An arginine held out its long, positively charged side chain from a strand of the target, an Enterococcus prophage endopeptidase tail family protein. Around it lay aromatic and small hydrophobic residues, with acidic ones on nearby loops. The binder was a nanobody, numbered here sequentially along its chain rather than by an antibody scheme.

Target sequence: MGFPISLQVGEPMLTIRNYEETQEELLTDYDQGSFYENWQMNETWEVGFVIRKTIRNSVVYDLVTYESSVIFQGQQFVIKEMQESAVGEAVYKKVVATHVYYTIQDGYQYNKITGRRTPMQLLMHILGTGDRGFTWQLSGGFPATDKENFGDANYLRLINEVLQDFRLVVVPD

Starting nanobody: QVQLQESGGGLVQAGGSLRLSCAVSGITFLPNIMYWYRQAPGKQRELVAIIFGDGDAYYADSAKGRFTISRDNTKNTVYLQMDNLKPEDTAVYYCNAERGPGDYWGQGTQVTVSS

Folding the sequences together gives this model.
Amino acid sequence: MGFPISLQVGEPMLTIRNYEETQEELLTDYDQGSFYENWQMNETWEVGFVIRKTIRNSVVYDLVTYESSVIFQGQQFVIKEMQESAVGEAVYKKVVATHVYYTIQDGYQYNKITGRRTPMQLLMHILGTGDRGFTWQLSGGFPATDKENFGDANYLRLINEVLQDFRLVVVPD
Amino acid sequence: QVQLQESGGGLVQAGGSLRLSCAVSGITFLPNIMYWYRQAPGKQRELVAIIFGDGDAYYADSAKGRFTISRDNTKNTVYLQMDNLKPEDTAVYYCNAERGPGDYWGQGTQVTVSS
Repeated sequence: MGFPISLQVGEPMLTIRNYEETQEELLTDYDQGSFYENWQMNETWEVGFVIRKTIRNSVVYDLVTYESSVIFQGQQFVIKEMQESAVGEAVYKKVVATHVYYTIQDGYQYNKITGRRTPMQLLMHILGTGDRGFTWQLSGGFPATDKENFGDANYLRLINEVLQDFRLVVVPD
Repeated sequence: QVQLQESGGGLVQAGGSLRLSCAVSGITFLPNIMYWYRQAPGKQRELVAIIFGDGDAYYADSAKGRFTISRDNTKNTVYLQMDNLKPEDTAVYYCNAERGPGDYWGQGTQVTVSS
């Protein structure tokens, strides 16, 4: 049983980190009532918020940009959507950051394979022992099943096919 | 089932005033950030005013000094007081709210300013 779940959390503790991981600041000057967490198992996990530019927050405000990471409750979310707007003297950003696991969709496996395959063999086809900063471990033993033309899709789509075929779940580390 | 209902539009002579209301239903509390937009015939929809949960309000240059956005959290209602109206203010006015990932709009209310 799966539910679309949207959680509103007042006054959450957030950290912002640039892509190069050379700067990290406590993110305290965002509009706290605008914060939300949206988690849908095996589909998406994201956070969103609005931050206004102020005289005092320019360093933090500038860090809130594409590919920066928002750290929330020990979990890393990468900013994939950011819209800066102005109205009168107000300048603000609306931000949506995606859990780092779901950035795996940026990977693509062009090669197709056909034949009897275990989940281990299919994951090796997608990622090898790891790729794009991701590694994986498989718990449990599963018999092979027939696969035809497995490949030619982004990593997330291929991984989800394996999860469905073998009734597995992803546990992000 | 968040619903937004604008009211208070109509026909007014240049220099006159109107007060628009946006009643929000289907939620316990007004969203933290509320917006008023307008769209004149043949033009793109434009942001007119924004109000944040702390009551800070900001206005497009075309509205500054003439329009006032306010909110009444006990009535789940947002207002746009429009004074010294000009023919170029003629448009359909929309209120807008965002709640979580959701984006909600009213049906709009027509404001027509005659010279």

All structures and binding effects described here were model predictions, not experimental findings.

## Trial 1: Pro101

P101F replaced a CDR3 proline that rested against the target's Tyr36. Predicted affinity showed a large decline from the starting design, which remained the current lead. The variant could not be placed reliably on the target. Phenylalanine may have been too bulky, or the loop may have needed proline's rigidity.

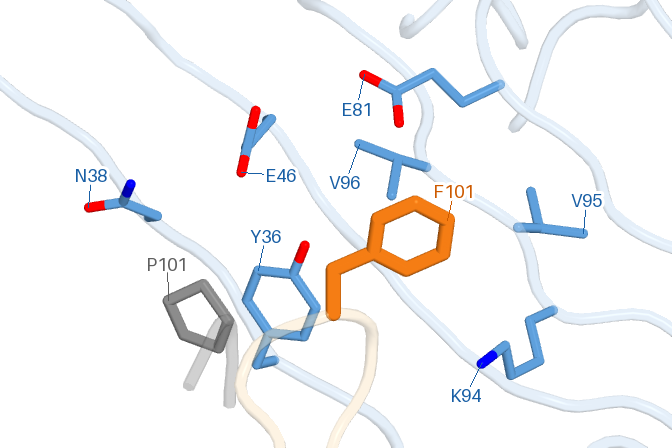
P101F near target Tyr36, Asn38, Glu46 and Lys94, with the old side chain gray, the new one orange and target residues blue. Only one of the repeated predictions is pictured each time, with dashes for its possible hydrogen bonds; the text follows the consensus of the predictions, so the two can differ.

## Trial 2: Thr28 and Tyr58

T28S/Y58H changed a CDR1 threonine with no lasting target contact and a CDR2 tyrosine that lay against the target's Glu89 and Ala90. The variant brought a predicted gain in affinity and became the current lead. Ser28 stayed off the interface, while His58 kept both contacts and added the target's Val87. The smaller ring may have fitted this loop more closely, though neither edit was tested alone.

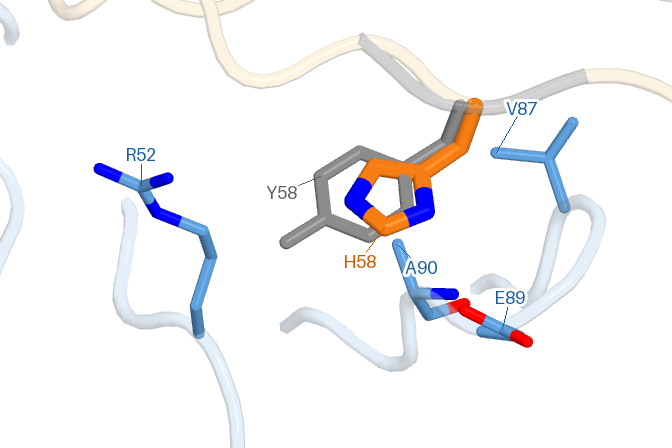
Y58H with target Arg52, Val87, Glu89 and Ala90.

## Trial 3: Tyr59

Y59V altered a CDR2 residue whose backbone hydrogen-bonded to the backbone of the target's Gly88. The variant probably bound better, according to the prediction, and the edit was carried forward. Val59 made the same bond, so the contacts did not explain the gain.

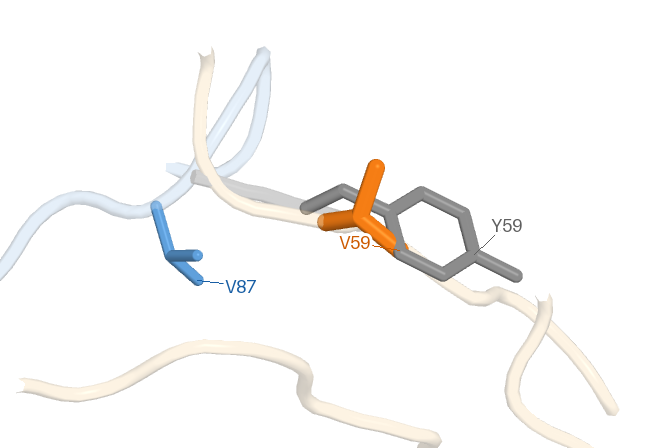
Y59V beside target Val87.

## Trial 4: Gly53 and Gly100

G53P/G100P replaced two glycines: one in CDR2 without a steady target contact, and one in CDR3 that grazed the target's Tyr36. Predicted affinity went down sharply, and both edits were dropped.

Pro53 brushed the target's Asp31, and Pro100 took over the Tyr36 contact from binder Pro101. Binder Asn32 lost its hold on target Asp31 and Gly33, which binder Phe52 and Pro31, respectively, now touched. Stiffening the backbone probably reshaped the loops, but neither proline could be blamed individually.

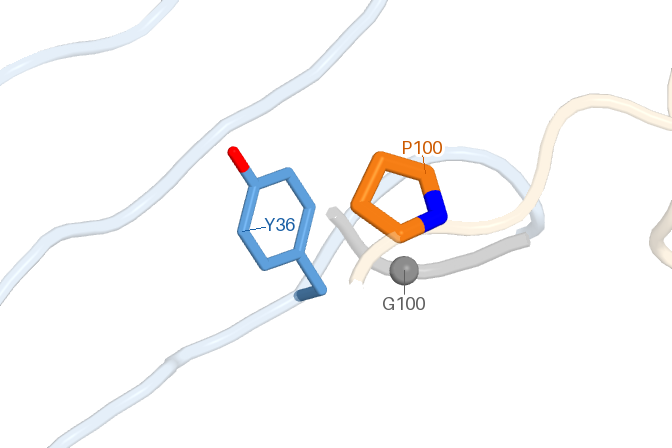
G100P beside target Tyr36.

## Trial 5: Gly53

G53S gave the same non-contacting CDR2 glycine a small polar side chain. Computed affinity increased relative to the current lead, and the edit was kept.

Ser53 hydrogen-bonded to the target's Asp31 through both backbone and side chain, while binder Asn32 gave up its bond to that residue. Binder Phe52 also gained contact with target Ala90. A short hydroxyl donor suits a carboxylate, and the paired bonds probably anchored CDR2.

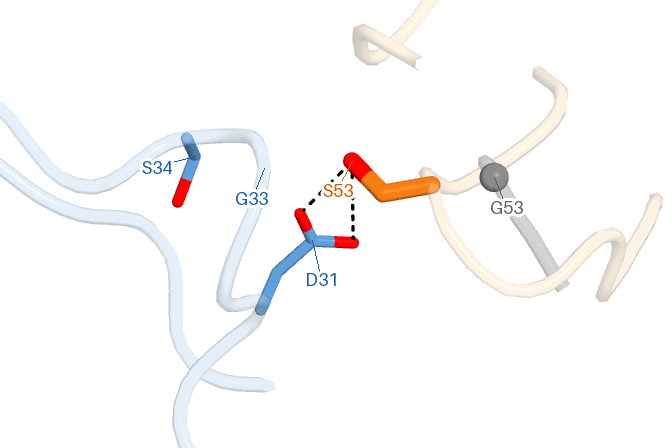
G53S with target Asp31, Gly33 and Ser34.

## Trial 6: Glu98

E98K reversed the charge of a CDR3 glutamate that lay along the target's Lys94 and formed a salt bridge with it. The prediction was a steep decline from the current lead, so Glu98 stayed. Lys98 still touched Lys94, but the bridge was gone, and attraction had presumably become repulsion.

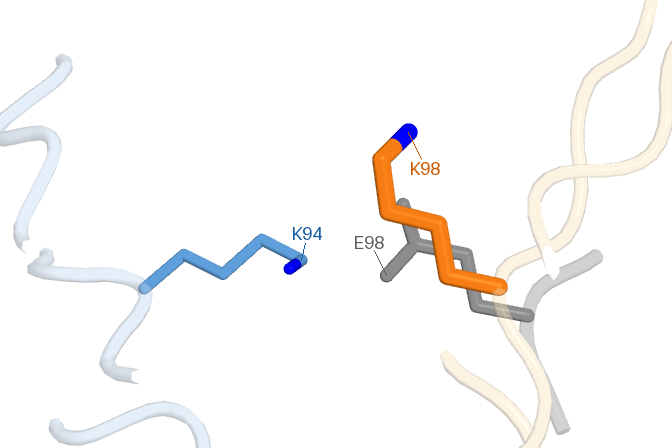
E98K beside target Lys94.

## Trial 7: Ser53

S53K put a long, positive side chain in place of the serine bonded to the target's Asp31. The result was a large predicted loss of affinity, and the edit was discarded. No trustworthy binding arrangement emerged. Although lysine can pair with aspartate, it was probably too long for a spot so close to the target.

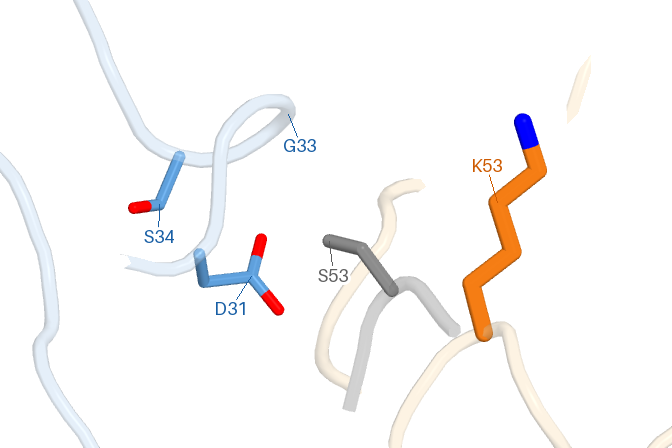
S53K with target Asp31, Gly33 and Ser34.

## Trial 8: Phe52

F52L removed the CDR2 ring that sat against the target's Arg52, Ala90 and Tyr92. The variant was predicted to bind less well and was set aside. Leu52 touched only Arg52, and binder Asp54 lost its salt bridge to that arginine. The broad, flat ring likely filled the hydrophobic patch while holding the arginine in position.

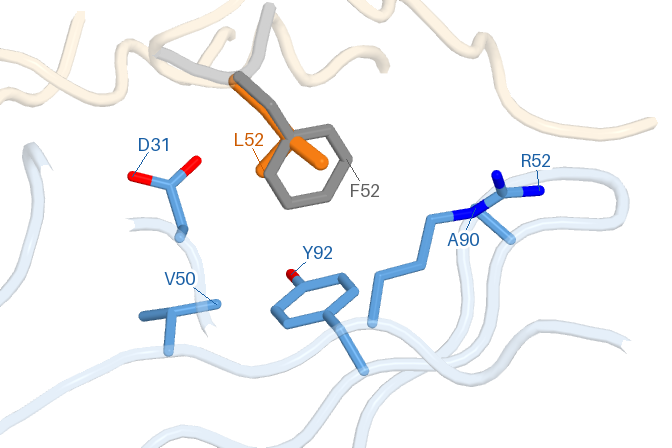
F52L among target Val50, Arg52, Ala90 and Tyr92.

## Trial 9: Ser53

S53Y exchanged the serine bonded to target Asp31 for an aromatic residue that also carries a hydroxyl. Predicted affinity fell a long way, leaving the current lead unchanged. Tyr53 found no stable partner, and binder Phe52 came away from target Ala90 and Tyr92. The ring probably held its hydroxyl too far out and disturbed the neighbouring packing.

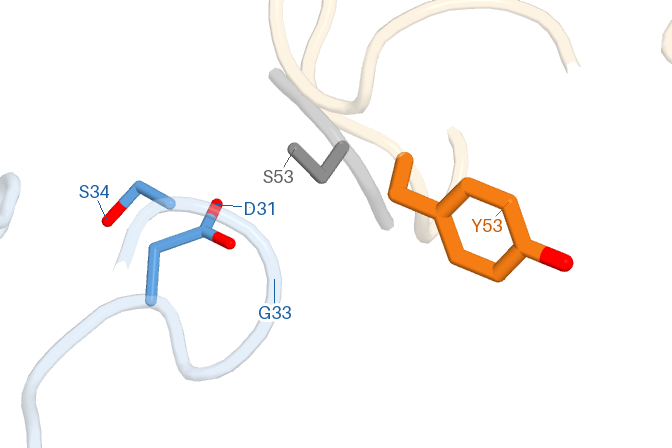
S53Y with target Asp31, Gly33 and Ser34.

## Trial 10: Pro101

P101M placed a flexible side chain where the CDR3 proline now met the target's Tyr36 and Asn38. Against the current lead, modelled affinity decreased, and the proline was retained. Met101 kept both contacts and even reached target Glu46. Together with P101F, this suggested that proline's compact shape or backbone restraint mattered more than extra reach.

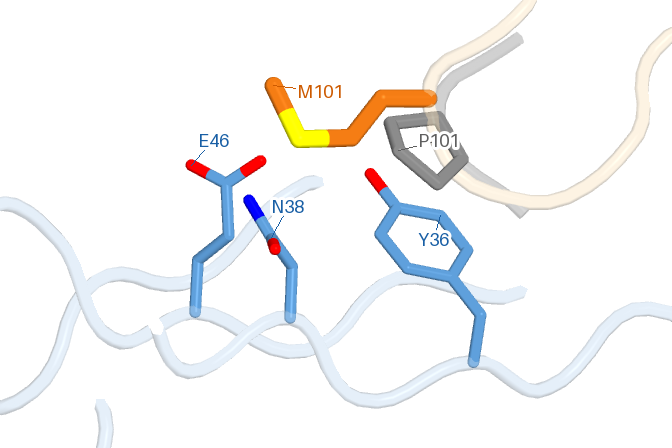
P101M with target Tyr36, Asn38 and Glu46.

## Trial 11: Ile50

I50F enlarged a CDR2 residue nestled against the target's Val87 and Tyr92. Computed affinity declined heavily, and the edit was not kept. The model gave no dependable placement for the variant. Both side chains are hydrophobic, so shape was the likely problem: a rigid ring may not have fitted where isoleucine did.

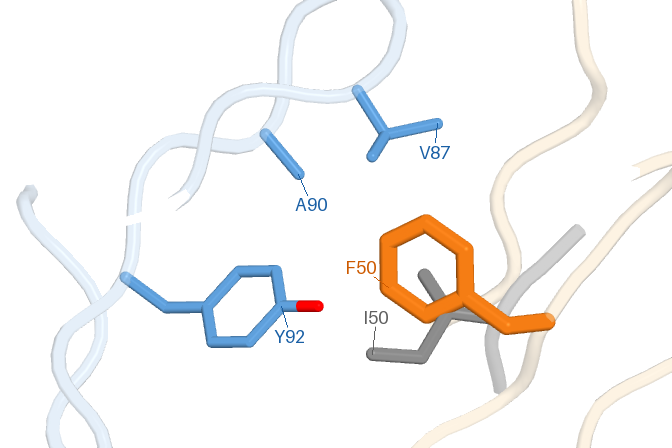
I50F with target Val87, Ala90 and Tyr92.

## Trial 12: Asp54 and Asp56

D54Y/D56Y replaced both CDR2 aspartates that formed salt bridges with the target's Arg52. The pair produced a large predicted loss and was dropped. How this variant would sit on the target was uncertain. Losing both negative charges was a plausible cause, as was the added bulk, and the two positions could not be judged separately.

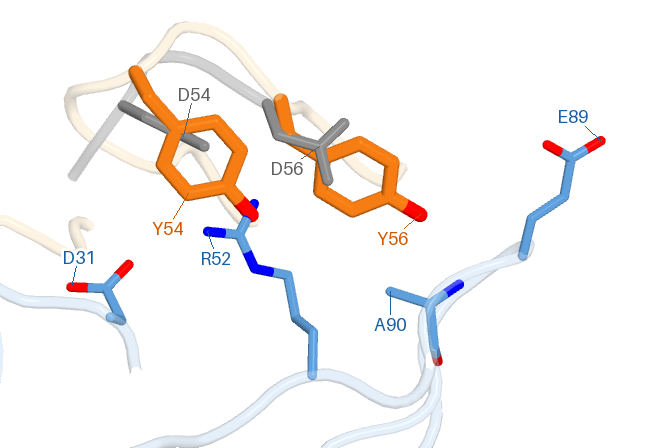
D54Y/D56Y laid onto the earlier design's pose, with target Asp31, Arg52, Glu89 and Ala90.

## Trial 13: Ile33

I33E introduced a charge at a CDR1 position that packed against the target's Asp31, Ser34 and Val50. The variant was expected to bind worse, so Ile33 remained. Glu33 only skimmed Ser34 and Val50, although binder Tyr35 gained a hydrogen bond to target Lys94. A carboxylate was probably ill suited to a spot between a valine and another acid.

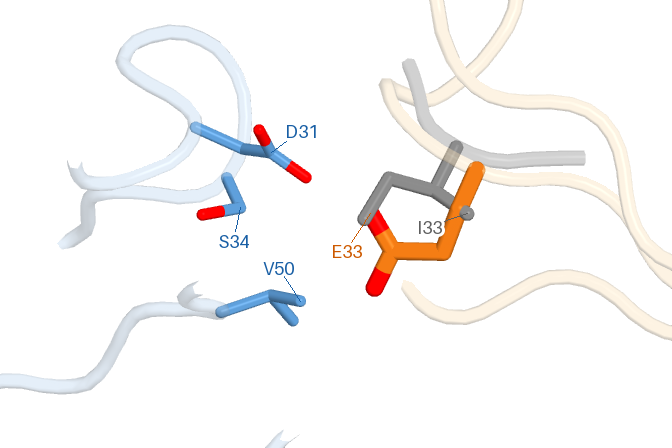
I33E with target Asp31, Ser34 and Val50.

## Trial 14: Pro31

P31V changed a CDR1 proline that had no consistent contact with the target. Predicted affinity stayed about the same, and the edit was not adopted. Val31 touched the target's Gly33, but this peripheral contact apparently added little.

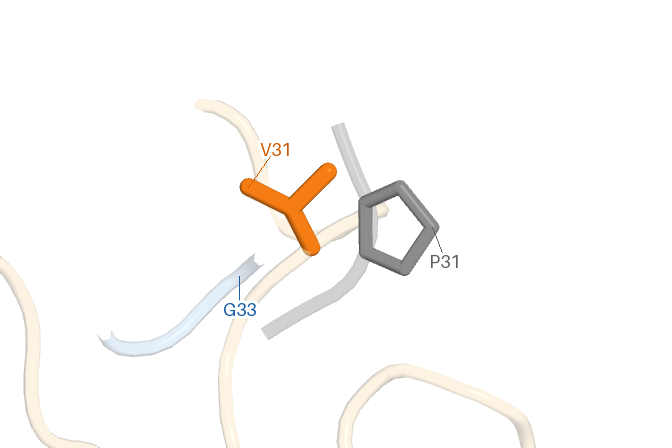
P31V beside target Gly33.

## Trial 15: Ser53

S53D put an acid in place of the serine that hydrogen-bonded to the target's Asp31. Modelled affinity decreased from that of the current lead, which kept its serine. Asp53 sat close to Asp31, and the like charges probably repelled. Binder Phe52 also lost target Ala90 and Tyr92, and binder Pro101 lost target Asn38.

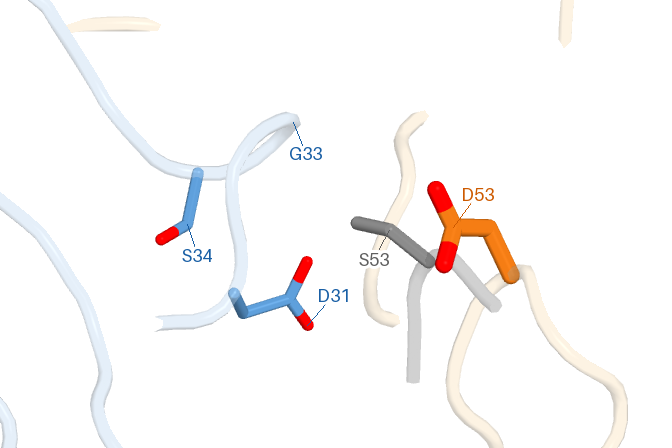
S53D with target Asp31, Gly33 and Ser34.

## Trial 16: Ser53 and His58

S53K/H58R added two positive charges to CDR2, replacing the serine bonded to target Asp31 and the histidine that by now rested only on target Ala90. The prediction showed a large decline, and neither edit was kept. The variant had no convincing docked position. Since S53K alone had done the same, the trial said little about Arg58.

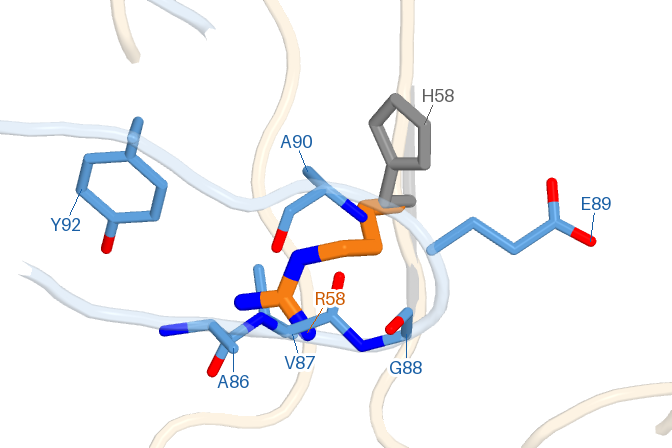
H58R laid onto the earlier design's pose, with target Val87, Gly88, Glu89, Ala90 and Tyr92.

## Trial 17: Ser53

S53N swapped the serine bonded to target Asp31 for a somewhat larger neutral donor. The variant registered a predicted loss of affinity and was set aside. Asn53 made no persistent contact. Binder Asn32 regained its bond to Asp31, while binder Phe52 lost target Ala90 and Tyr92. Even an amide seemed too large to reproduce serine's geometry.

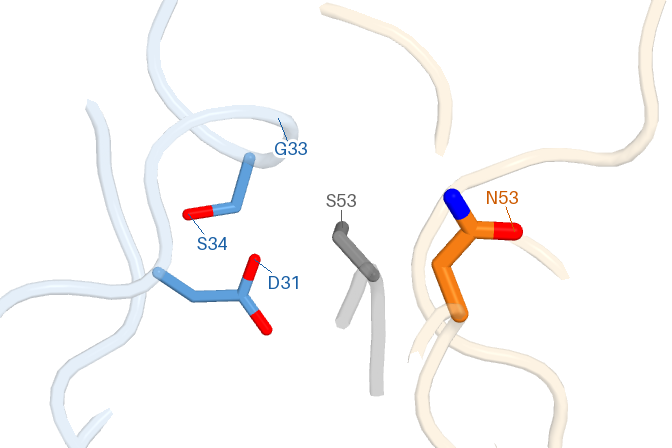
S53N with target Asp31, Gly33 and Ser34.

## What the target wants from a binder

The best design came from trial 5 and carried T28S/G53S/Y58H/Y59V. It was predicted to bind far better than the starting nanobody, with a confidently modelled interface.

Final sequence: QVQLQESGGGLVQAGGSLRLSCAVSGISFLPNIMYWYRQAPGKQRELVAIIFSDGDAHVADSAKGRFTISRDNTKNTVYLQMDNLKPEDTAVYYCNAERGPGDYWGQGTQVTVSS

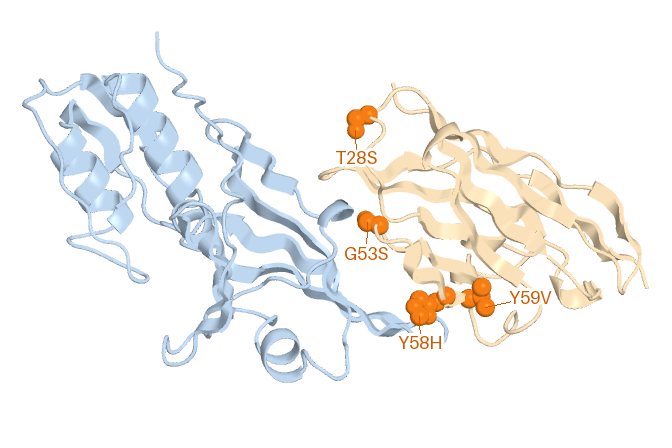
The whole final complex, with the target pale blue, the binder pale orange and side chains that differ from the start as orange spheres.

The predictions favored an interface centred on CDR2. Binder position 53 did best with serine, a small donor for target Asp31. Phe52 supplied an aromatic face to target Arg52, Ala90 and Tyr92, and the acids Asp54 and Asp56 paired with that arginine. Branched hydrophobic side chains suited binder positions 33 and 50, against target Val50 and against Val87 and Tyr92, respectively. In CDR3, the predictions favored an acid at 98 for target Lys94 and proline at 101 against target Tyr36 and Asn38.

Binder His58 and Val59 lined the target's Gly88 loop, though their contribution was less clearly explained. The framework contacts, from binder Leu47 to target Val87 and binder Lys64 to target Glu89, went untested.

The predictions disfavored extra bulk at binder positions 50, 53 and 101, leucine at 52, acids near target Asp31, and a positive charge facing target Lys94. They also disfavored replacing both CDR2 aspartates with tyrosine, or both Gly53 and Gly100 with proline.